A surface that mixes exposed backbone, small polar side chains, positive charges and aromatic rings poses an awkward chemical problem. A binder must replace the hydrogen bonds that polar groups lose when water is displaced, while also fitting closely against the nonpolar ones. Here that surface belonged to a lipoprotein from Kribbella, and the binder was a nanobody (VHH).

Target sequence: MRLTRTGLAAIVLCATAVLTGCGPRFAAAKVGMTVDDSGNPVIVLEDCKEGDMVELQLFDESLPAQPNSTGGTTTLPIAVYTASKGSKSVRQIPVRSGGDGWKPVTVVNDLSPRTSYKVRSWGEDHQSFGGQTIFTPNDLKTLTPGEVRYGVQVKTASGVYEDQYRVSPLDEFNCD

Starting nanobody: EVQLVESGGGLVQAGGSLRLSCVASGITIRFNAMAWYRQPPGNERDWVATIVSDDTGYADSVKGRFTVSRDNAKNTLYLQMNSLEPEDTATYYCWDILRDIWGQGTLVTVSS

The predicted pose of the binder on its target:
Amino acid sequence: MRLTRTGLAAIVLCATAVLTGCGPRFAAAKVGMTVDDSGNPVIVLEDCKEGDMVELQLFDESLPAQPNSTGGTTTLPIAVYTASKGSKSVRQIPVRSGGDGWKPVTVVNDLSPRTSYKVRSWGEDHQSFGGQTIFTPNDLKTLTPGEVRYGVQVKTASGVYEDQYRVSPLDEFNCD
Amino acid sequence: EVQLVESGGGLVQAGGSLRLSCVASGITIRFNAMAWYRQPPGNERDWVATIVSDDTGYADSVKGRFTVSRDNAKNTLYLQMNSLEPEDTATYYCWDILRDIWGQGTLVTVSS
Repeated sequence: MRLTRTGLAAIVLCATAVLTGCGPRFAAAKVGMTVDDSGNPVIVLEDCKEGDMVELQLFDESLPAQPNSTGGTTTLPIAVYTASKGSKSVRQIPVRSGGDGWKPVTVVNDLSPRTSYKVRSWGEDHQSFGGQTIFTPNDLKTLTPGEVRYGVQVKTASGVYEDQYRVSPLDEFNCD
Repeated sequence: EVQLVESGGGLVQAGGSLRLSCVASGITIRFNAMAWYRQPPGNERDWVATIVSDDTGYADSVKGRFTVSRDNAKNTLYLQMNSLEPEDTATYYCWDILRDIWGQGTLVTVSS
């Protein structure tokens, strides 16, 4: 058997990987940020394939990665939210409380305005990676509740792509 | 157009080392979930290593011998392969997980 351990944040495997030796292929989700009426951070998740996403993780990017059992490294999230598989209606998850069918496992009360945070989504047992986005709370100060900030890659004049962020209406935030 | 191009394969003696490169064009890979897979002759494609931001993971068969890394300035994913054995002989592929884009592969042959 050529399978490796599951449960690592970075592992992507096929549902039948034991028999075929391949991982599943997912364009599994899009992740962005909005705010509630009080300006508090809210995660936006668009689950692109059949409600496969069951875990959201929030990271403080100033914290170091730690060794894992595969000989690699893993960052520890500061907040974790879970949902039942197949929940396709859940789209907006308040950072402080969870919501829309996403239950907090670990909560964080306040985010530091200039600290960089990262949101990442996963399918069951970390078998599929659903995407991620990076923000500071200061980045969100100009948003209103109907707007979503998300990352894009934009080609520069020199032909090199760089990460930039867009703000769009929520109803335009889709998987394409 | 988004493309991934592997290089750095070749013939190497057992116990030797190689570094594979995967150069991305049409995207930056800084925040992408990327993986290395390998296909031994006549066999299925096997997972080798994955990197997501600063998180990395390895198959048991390569743990401690292989290291995946990323150079954002060169937009390049690397696989450092040490203590190579004949069982490591395969075509090695890089993969952009979210975009479901594979490179064309680079052949590594490890002779005894």

All structures were models, and computation, not experiment, decided whether a mutation strengthened binding, weakened it or left it alone. Numbering is sequential along each chain rather than by an antibody scheme, and residues are the binder's unless marked as the target's. Each round mutated the reference, the best design so far, and was compared with it.

## Round 1

I27L/F31A/D55S/L98G gave a large predicted loss. In the starting design, F31 of CDR1 lay against target I134, and L98 of CDR3 against target F129 and G130. D55 of CDR2 formed a salt bridge with target R120 and hydrogen bonds with target T75. Shrinking all three plausibly sacrificed both packing and charge pairing, but the variant could not be placed reliably on the target.

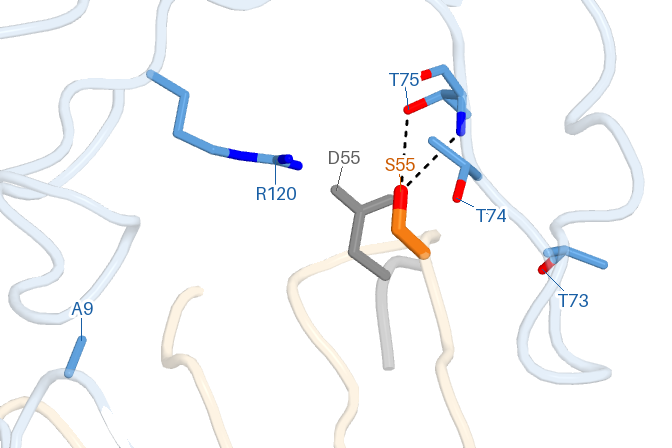
D55S near target T75 and R120, with the old side chain in gray, the new one in orange and target residues in blue. These views use one predicted model apiece and draw its polar contacts as dashes; some don't hold up in repeat predictions, and the text doesn't count them.

## Round 2

Predicted binding was weaker with T28F/I29T/A59F/L98I. T28 in CDR1 had hydrogen-bonded to target Q153, which a phenylalanine side chain cannot do, and isoleucine altered the shape that had rested on target F129. I29 and A59 had made little or no contact. With no dependable model of the complex, the cause remained open.

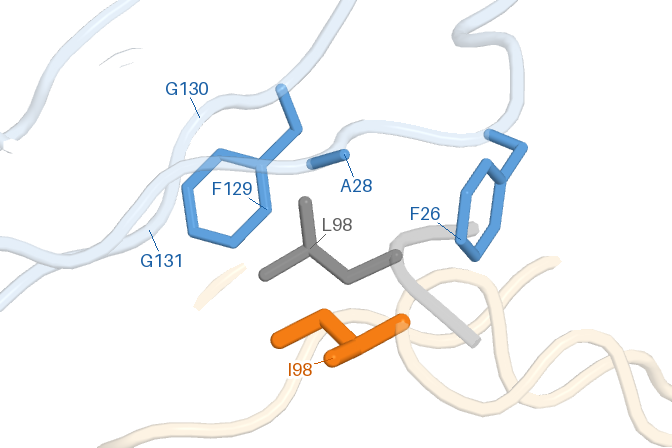
L98I beside target F129, G130 and G131.

## Round 3

R30L/A33S/T56G/I97T was predicted to diminish binding greatly. T56 in CDR2 had paired backbone to backbone with target T73 and also bonded to target N68, while A33 had touched target F129. Glycine retains a backbone but makes it more flexible, which may have undermined the pairing. No trustworthy binding geometry emerged to test that idea.

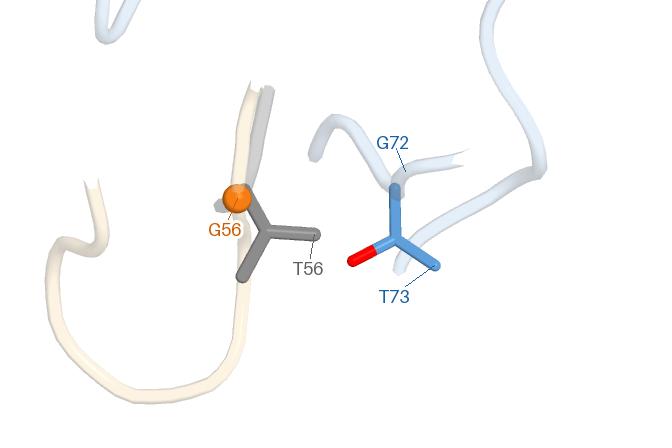
T56G near target G72 and T73, with the variant overlaid on the earlier design's pose.

## Round 4

A33P/I97Q/L98W/D100E brought a predicted gain and became the reference. As the binder shifted, P33 kept the contact with target F129 and added target W122. In CDR3, two previously idle positions engaged: Q97 hydrogen-bonded to the backbone of target H126 and Q127, and E100 lay against target R25. W98 extended leucine's footprint to target A27 and G131. A broad ring plausibly suited this glycine-rich surface, although the credit could not be divided among the four mutations.

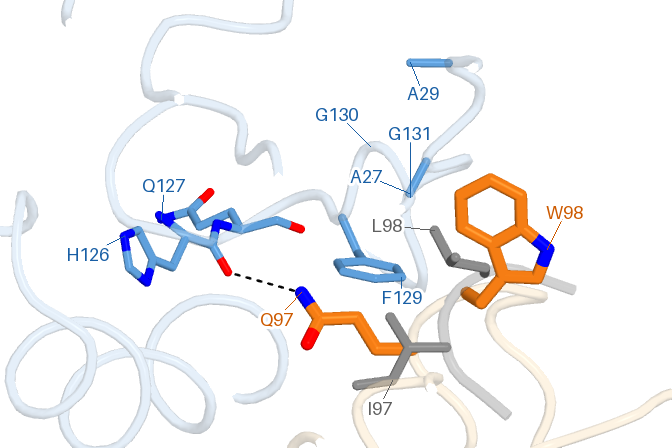
L98W and I97Q with target A27, H126, Q127 and F129 to G131.

## Round 5

N32V alone, in CDR1, was predicted to be very harmful. Both side chains only grazed target F129, so direct contacts did not explain the loss. The binder moved and F31 left target D163, suggesting that asparagine had helped to shape the loop.

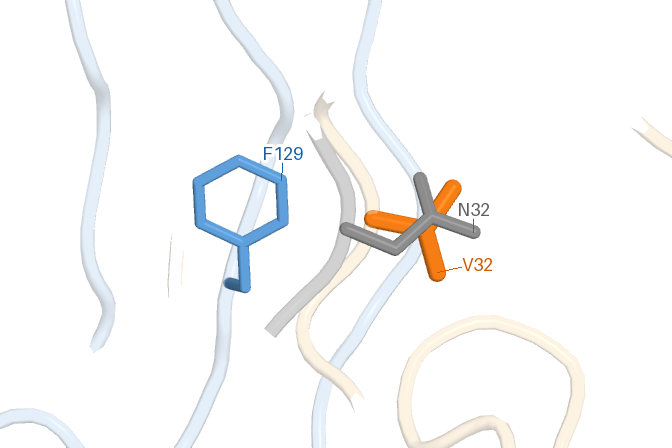
N32V next to target F129.

## Round 6

The D55I variant was predicted to bind far more weakly. Isoleucine could supply neither the charge that paired with target R120 nor the oxygens that bonded to the side chain and backbone of target T75, and no convincing complex was found. This single mutation implicated D55 as a polar anchor, consistent with round 1.

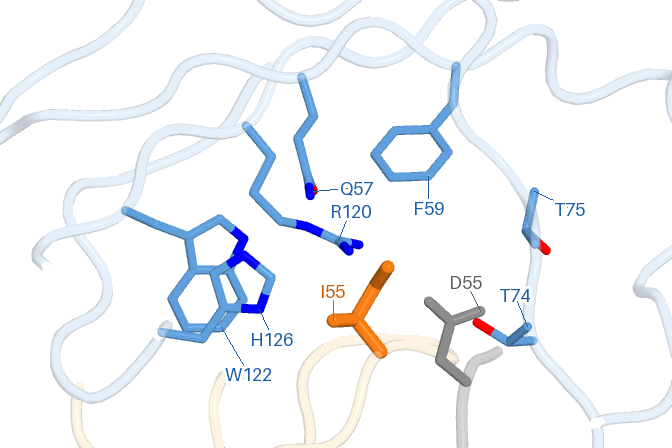
D55I among target T74, T75, R120 and W122.

## Round 7

A large predicted loss followed I27V/F31L/D54P/Y58K. F31 had packed against target Q132, I134 and D163, whereas L31 offered only a backbone hydrogen bond to target Q132. K58 touched target T70 but lacked tyrosine's contact with target G71 and G72. P54 preserved the backbone bond to target T73. Removing two aromatic rings may have cost more than the repositioned binder recovered.

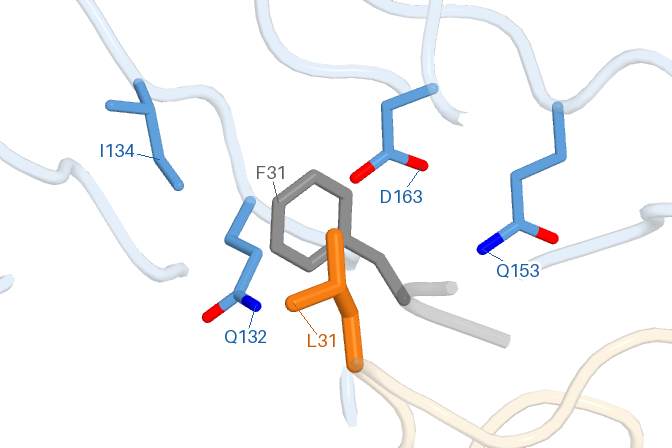
F31L facing target Q132, I134 and D163.

## Round 8

F31Y/V52F/G57H was predicted to boost binding, and all three mutations joined the reference. V52 in CDR2 had touched target R120 and W122; F52 met target P24, W122 and F129, a cluster of rings well suited to phenylalanine. H57 settled against target T70, while Y31 retained only target Q132. The binder also shifted, bringing P33 onto target P24 and framework W47 onto target G21. Better packing at position 52 was a reasonable explanation, though it was never tested alone.

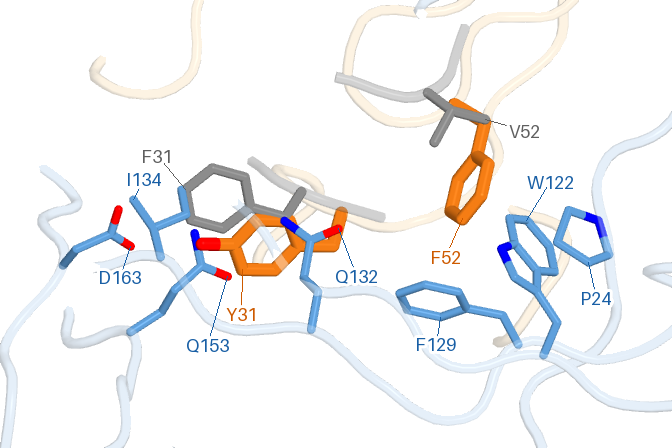
F31Y and V52F with target P24, W122, F129 and Q132.

## Round 9

T28R/H57G/W98R weakened predicted binding. By now W98 lay against target R25, F26 and F129 and hydrogen-bonded to the backbone of target P24. Of those partners arginine kept only target F26, while adding target Q153. G57 largely let go of target T70. R28 formed a salt bridge with target E162, but this apparently did not offset the lost contacts.

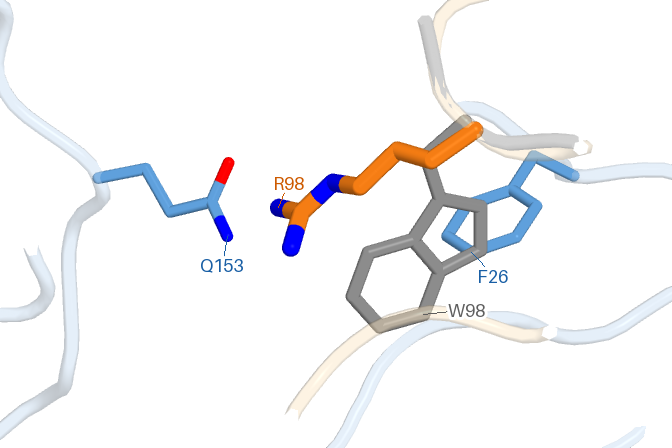
W98R near target F26 and Q153, with the old binder overlaid on the new pose.

## Round 10

Y58S, in CDR2, was predicted to be harmful. Serine still bonded through its backbone to target T70, and H57 gained a hydrogen bond there, but the packing on target G71 and G72 disappeared. Glycines leave the backbone open to a flat ring, so that lost cover probably accounted for the result.

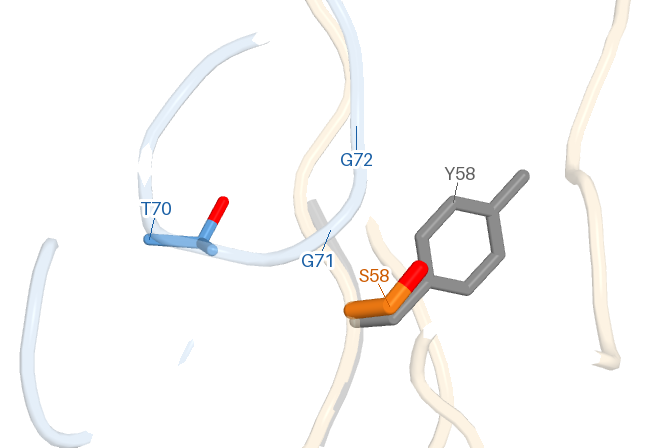
Y58S alongside target T70, G71 and G72.

## Round 11

With S53R/D55G/T56S, predicted binding was much weaker. S53 had hydrogen-bonded to target K118 and R120. Arginine introduced a bulky positive group beside these positive residues just as D55G removed a negative partner. Charge mismatch was a likely contributor, though the variant's placement was too uncertain to show it.

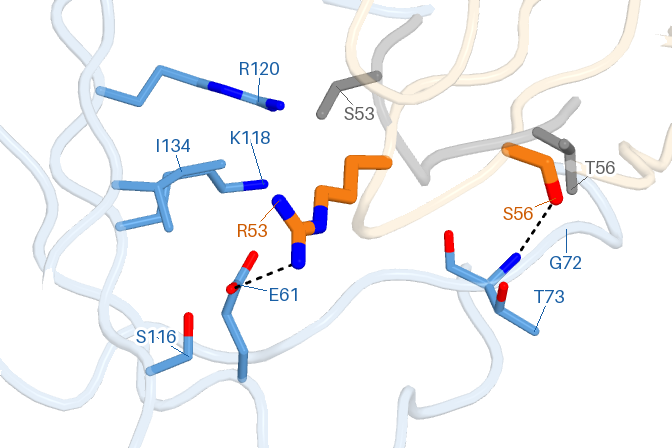
T56S and S53R near target T73, K118 and R120.

## Round 12

P33I, in CDR1, produced a predicted loss. Proline had contacted target G23 and P24, and isoleucine reached only the latter. W47 also parted from target G21, and W98 lost its hydrogen bond to target P24. The compact proline ring seemed to help other residues sit against this target loop.

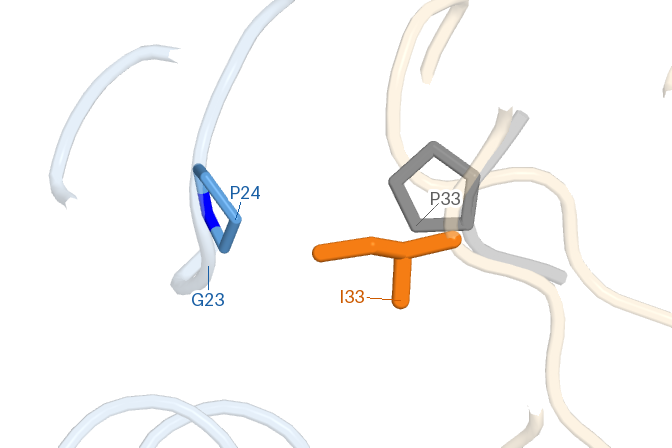
P33I beside target G23 and P24.

## Round 13

S53N/D55N/Y58R was predicted to diminish binding sharply. Asparagine resembles aspartate in shape but lacks the charge that had paired with target R120. The variant also replaced the small hydroxyl side chain at 53 and the ring covering target G71 and G72. It yielded no reliable complex, and any of the three could have contributed.

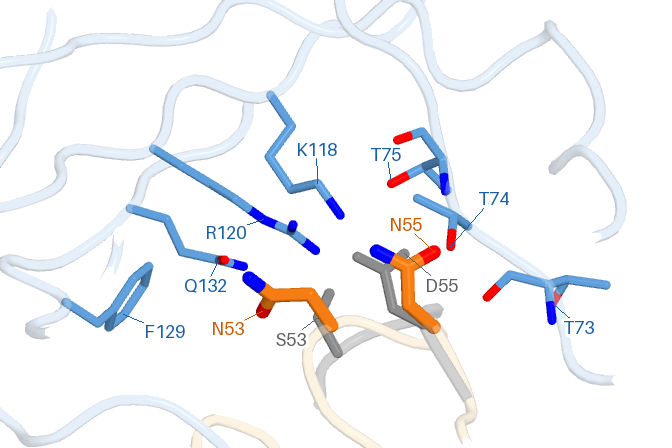
D55N and S53N near target T75, K118 and R120, with the variant overlaid on the earlier design's pose.

## Round 14

The predicted loss from T28N/Y31T/P33N/F52G was large. N28 maintained the hydrogen bond to target Q153, and T31 touched target F129 instead of target Q132. However, N33 and G52 made no lasting contact, vacating the patch around target P24 and W122, and D55 lost its bond to the backbone of target T75. The missing nonpolar packing probably mattered.

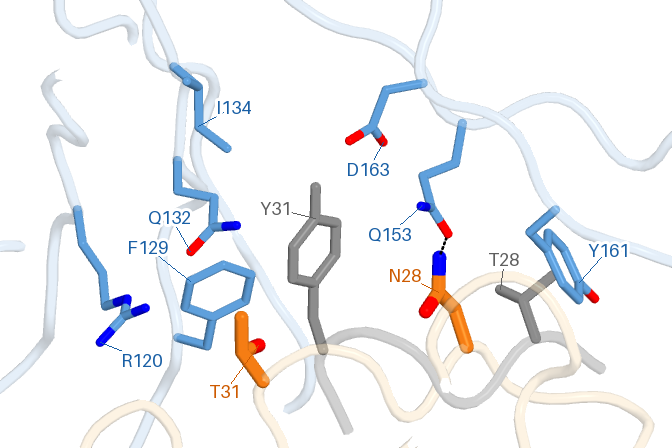
Y31T and T28N with target F129, Q132, Q153 and Y161.

## Round 15

The Q97M variant was predicted to bind more weakly. In the reference, this CDR3 glutamine hydrogen-bonded to the backbone of target G23 and P24. Methionine merely rested on target P24, and the binder shifted, breaking the bond between T28 and target Q153. Exposed backbone apparently favored an amide over a nonpolar chain of similar size.

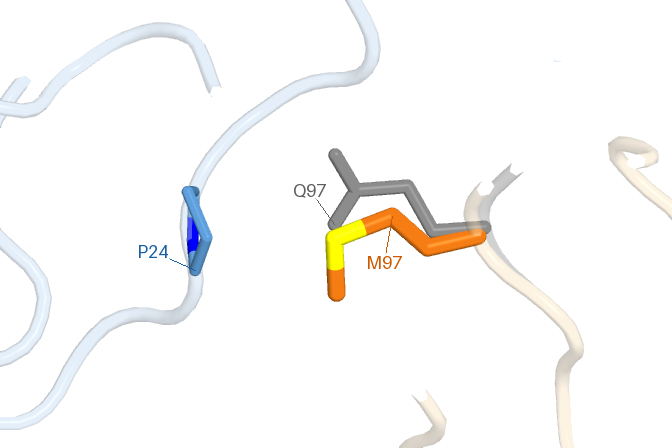
Q97M by target P24, with the old binder overlaid on the new pose.

## Round 16

I27F, in CDR1, was predicted to be helpful and entered the reference. Like isoleucine, phenylalanine only brushed target Y161, so its own contacts did not explain the gain. Elsewhere Y31 reached target F129 and S53 bonded to target Q132, while R30 lost a salt bridge with target D163. The effect may have been an indirect adjustment of the loop.

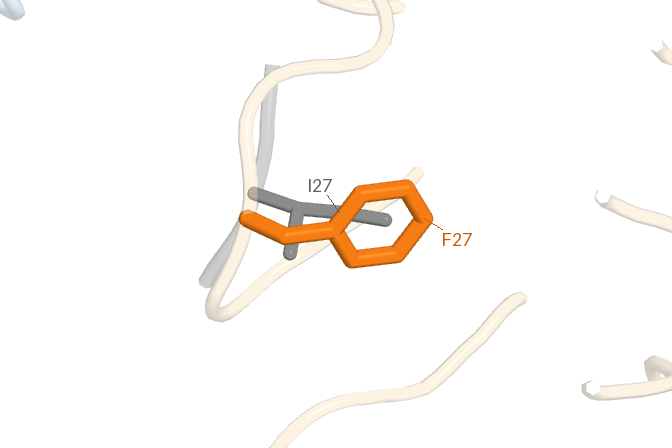
I27F, with no target residue near enough to be drawn.

## Round 17

T28K/D55E/E100D made predicted binding weaker. K28 kept threonine's packing on target Q153 and Y161, and position 100 lost only a marginal contact. E55 retained the salt bridge with target R120, and D54 gained one, but the hydrogen bonds to target T75 vanished. This suggested that aspartate's length mattered as well as its charge, although D55E was not isolated.

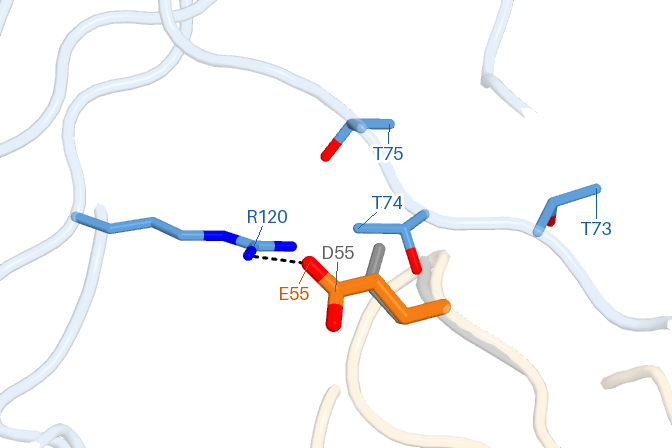
D55E near target T74, T75 and R120.

## What the predictions favored

The best design came from round 16. It carried I27F/F31Y/A33P/V52F/G57H/I97Q/L98W/D100E and was predicted to bind far more tightly than the start, through a confidently modelled interface.

Final nanobody: EVQLVESGGGLVQAGGSLRLSCVASGFTIRYNPMAWYRQPPGNERDWVATIFSDDTHYADSVKGRFTVSRDNAKNTLYLQMNSLEPEDTATYYCWDQWREIWGQGTLVTVSS

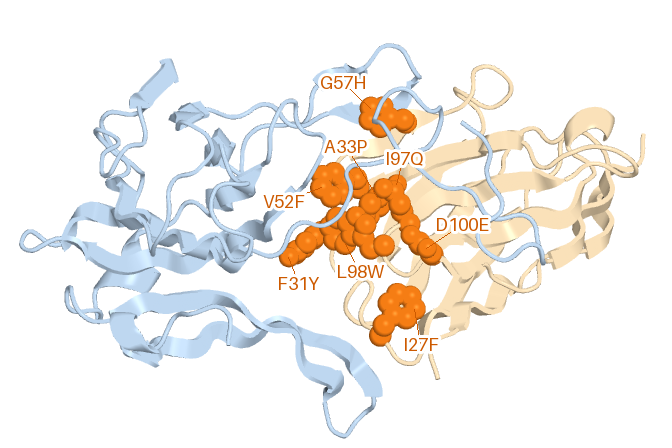
The whole final complex, with the target in pale blue, the binder in pale orange and side chains that differ from the start as orange spheres.

In CDR2, the predictions favored a precise polar fit: aspartate at 55 for target T75 and R120, and tyrosine at 58 over target G71 and G72. Combined mutations also pointed, less directly, to keeping a small hydrogen-bonding residue at 53 and threonine at 56, whose backbone paired with target T73.

Around target P24, W122 and F129, they favored compact proline at 33 and large aromatic rings at 52 and 98, with glutamine at 97 to satisfy exposed target backbone. The evidence for those two rings came from combined mutations. F27 and N32 were preferred despite scarcely touching the target.

The changes to avoid, on these predictions, were neutralizing or lengthening D55, adding positive charge near target K118 and R120, stripping rings from the interface, and treating a loop residue as free to change because it made few contacts.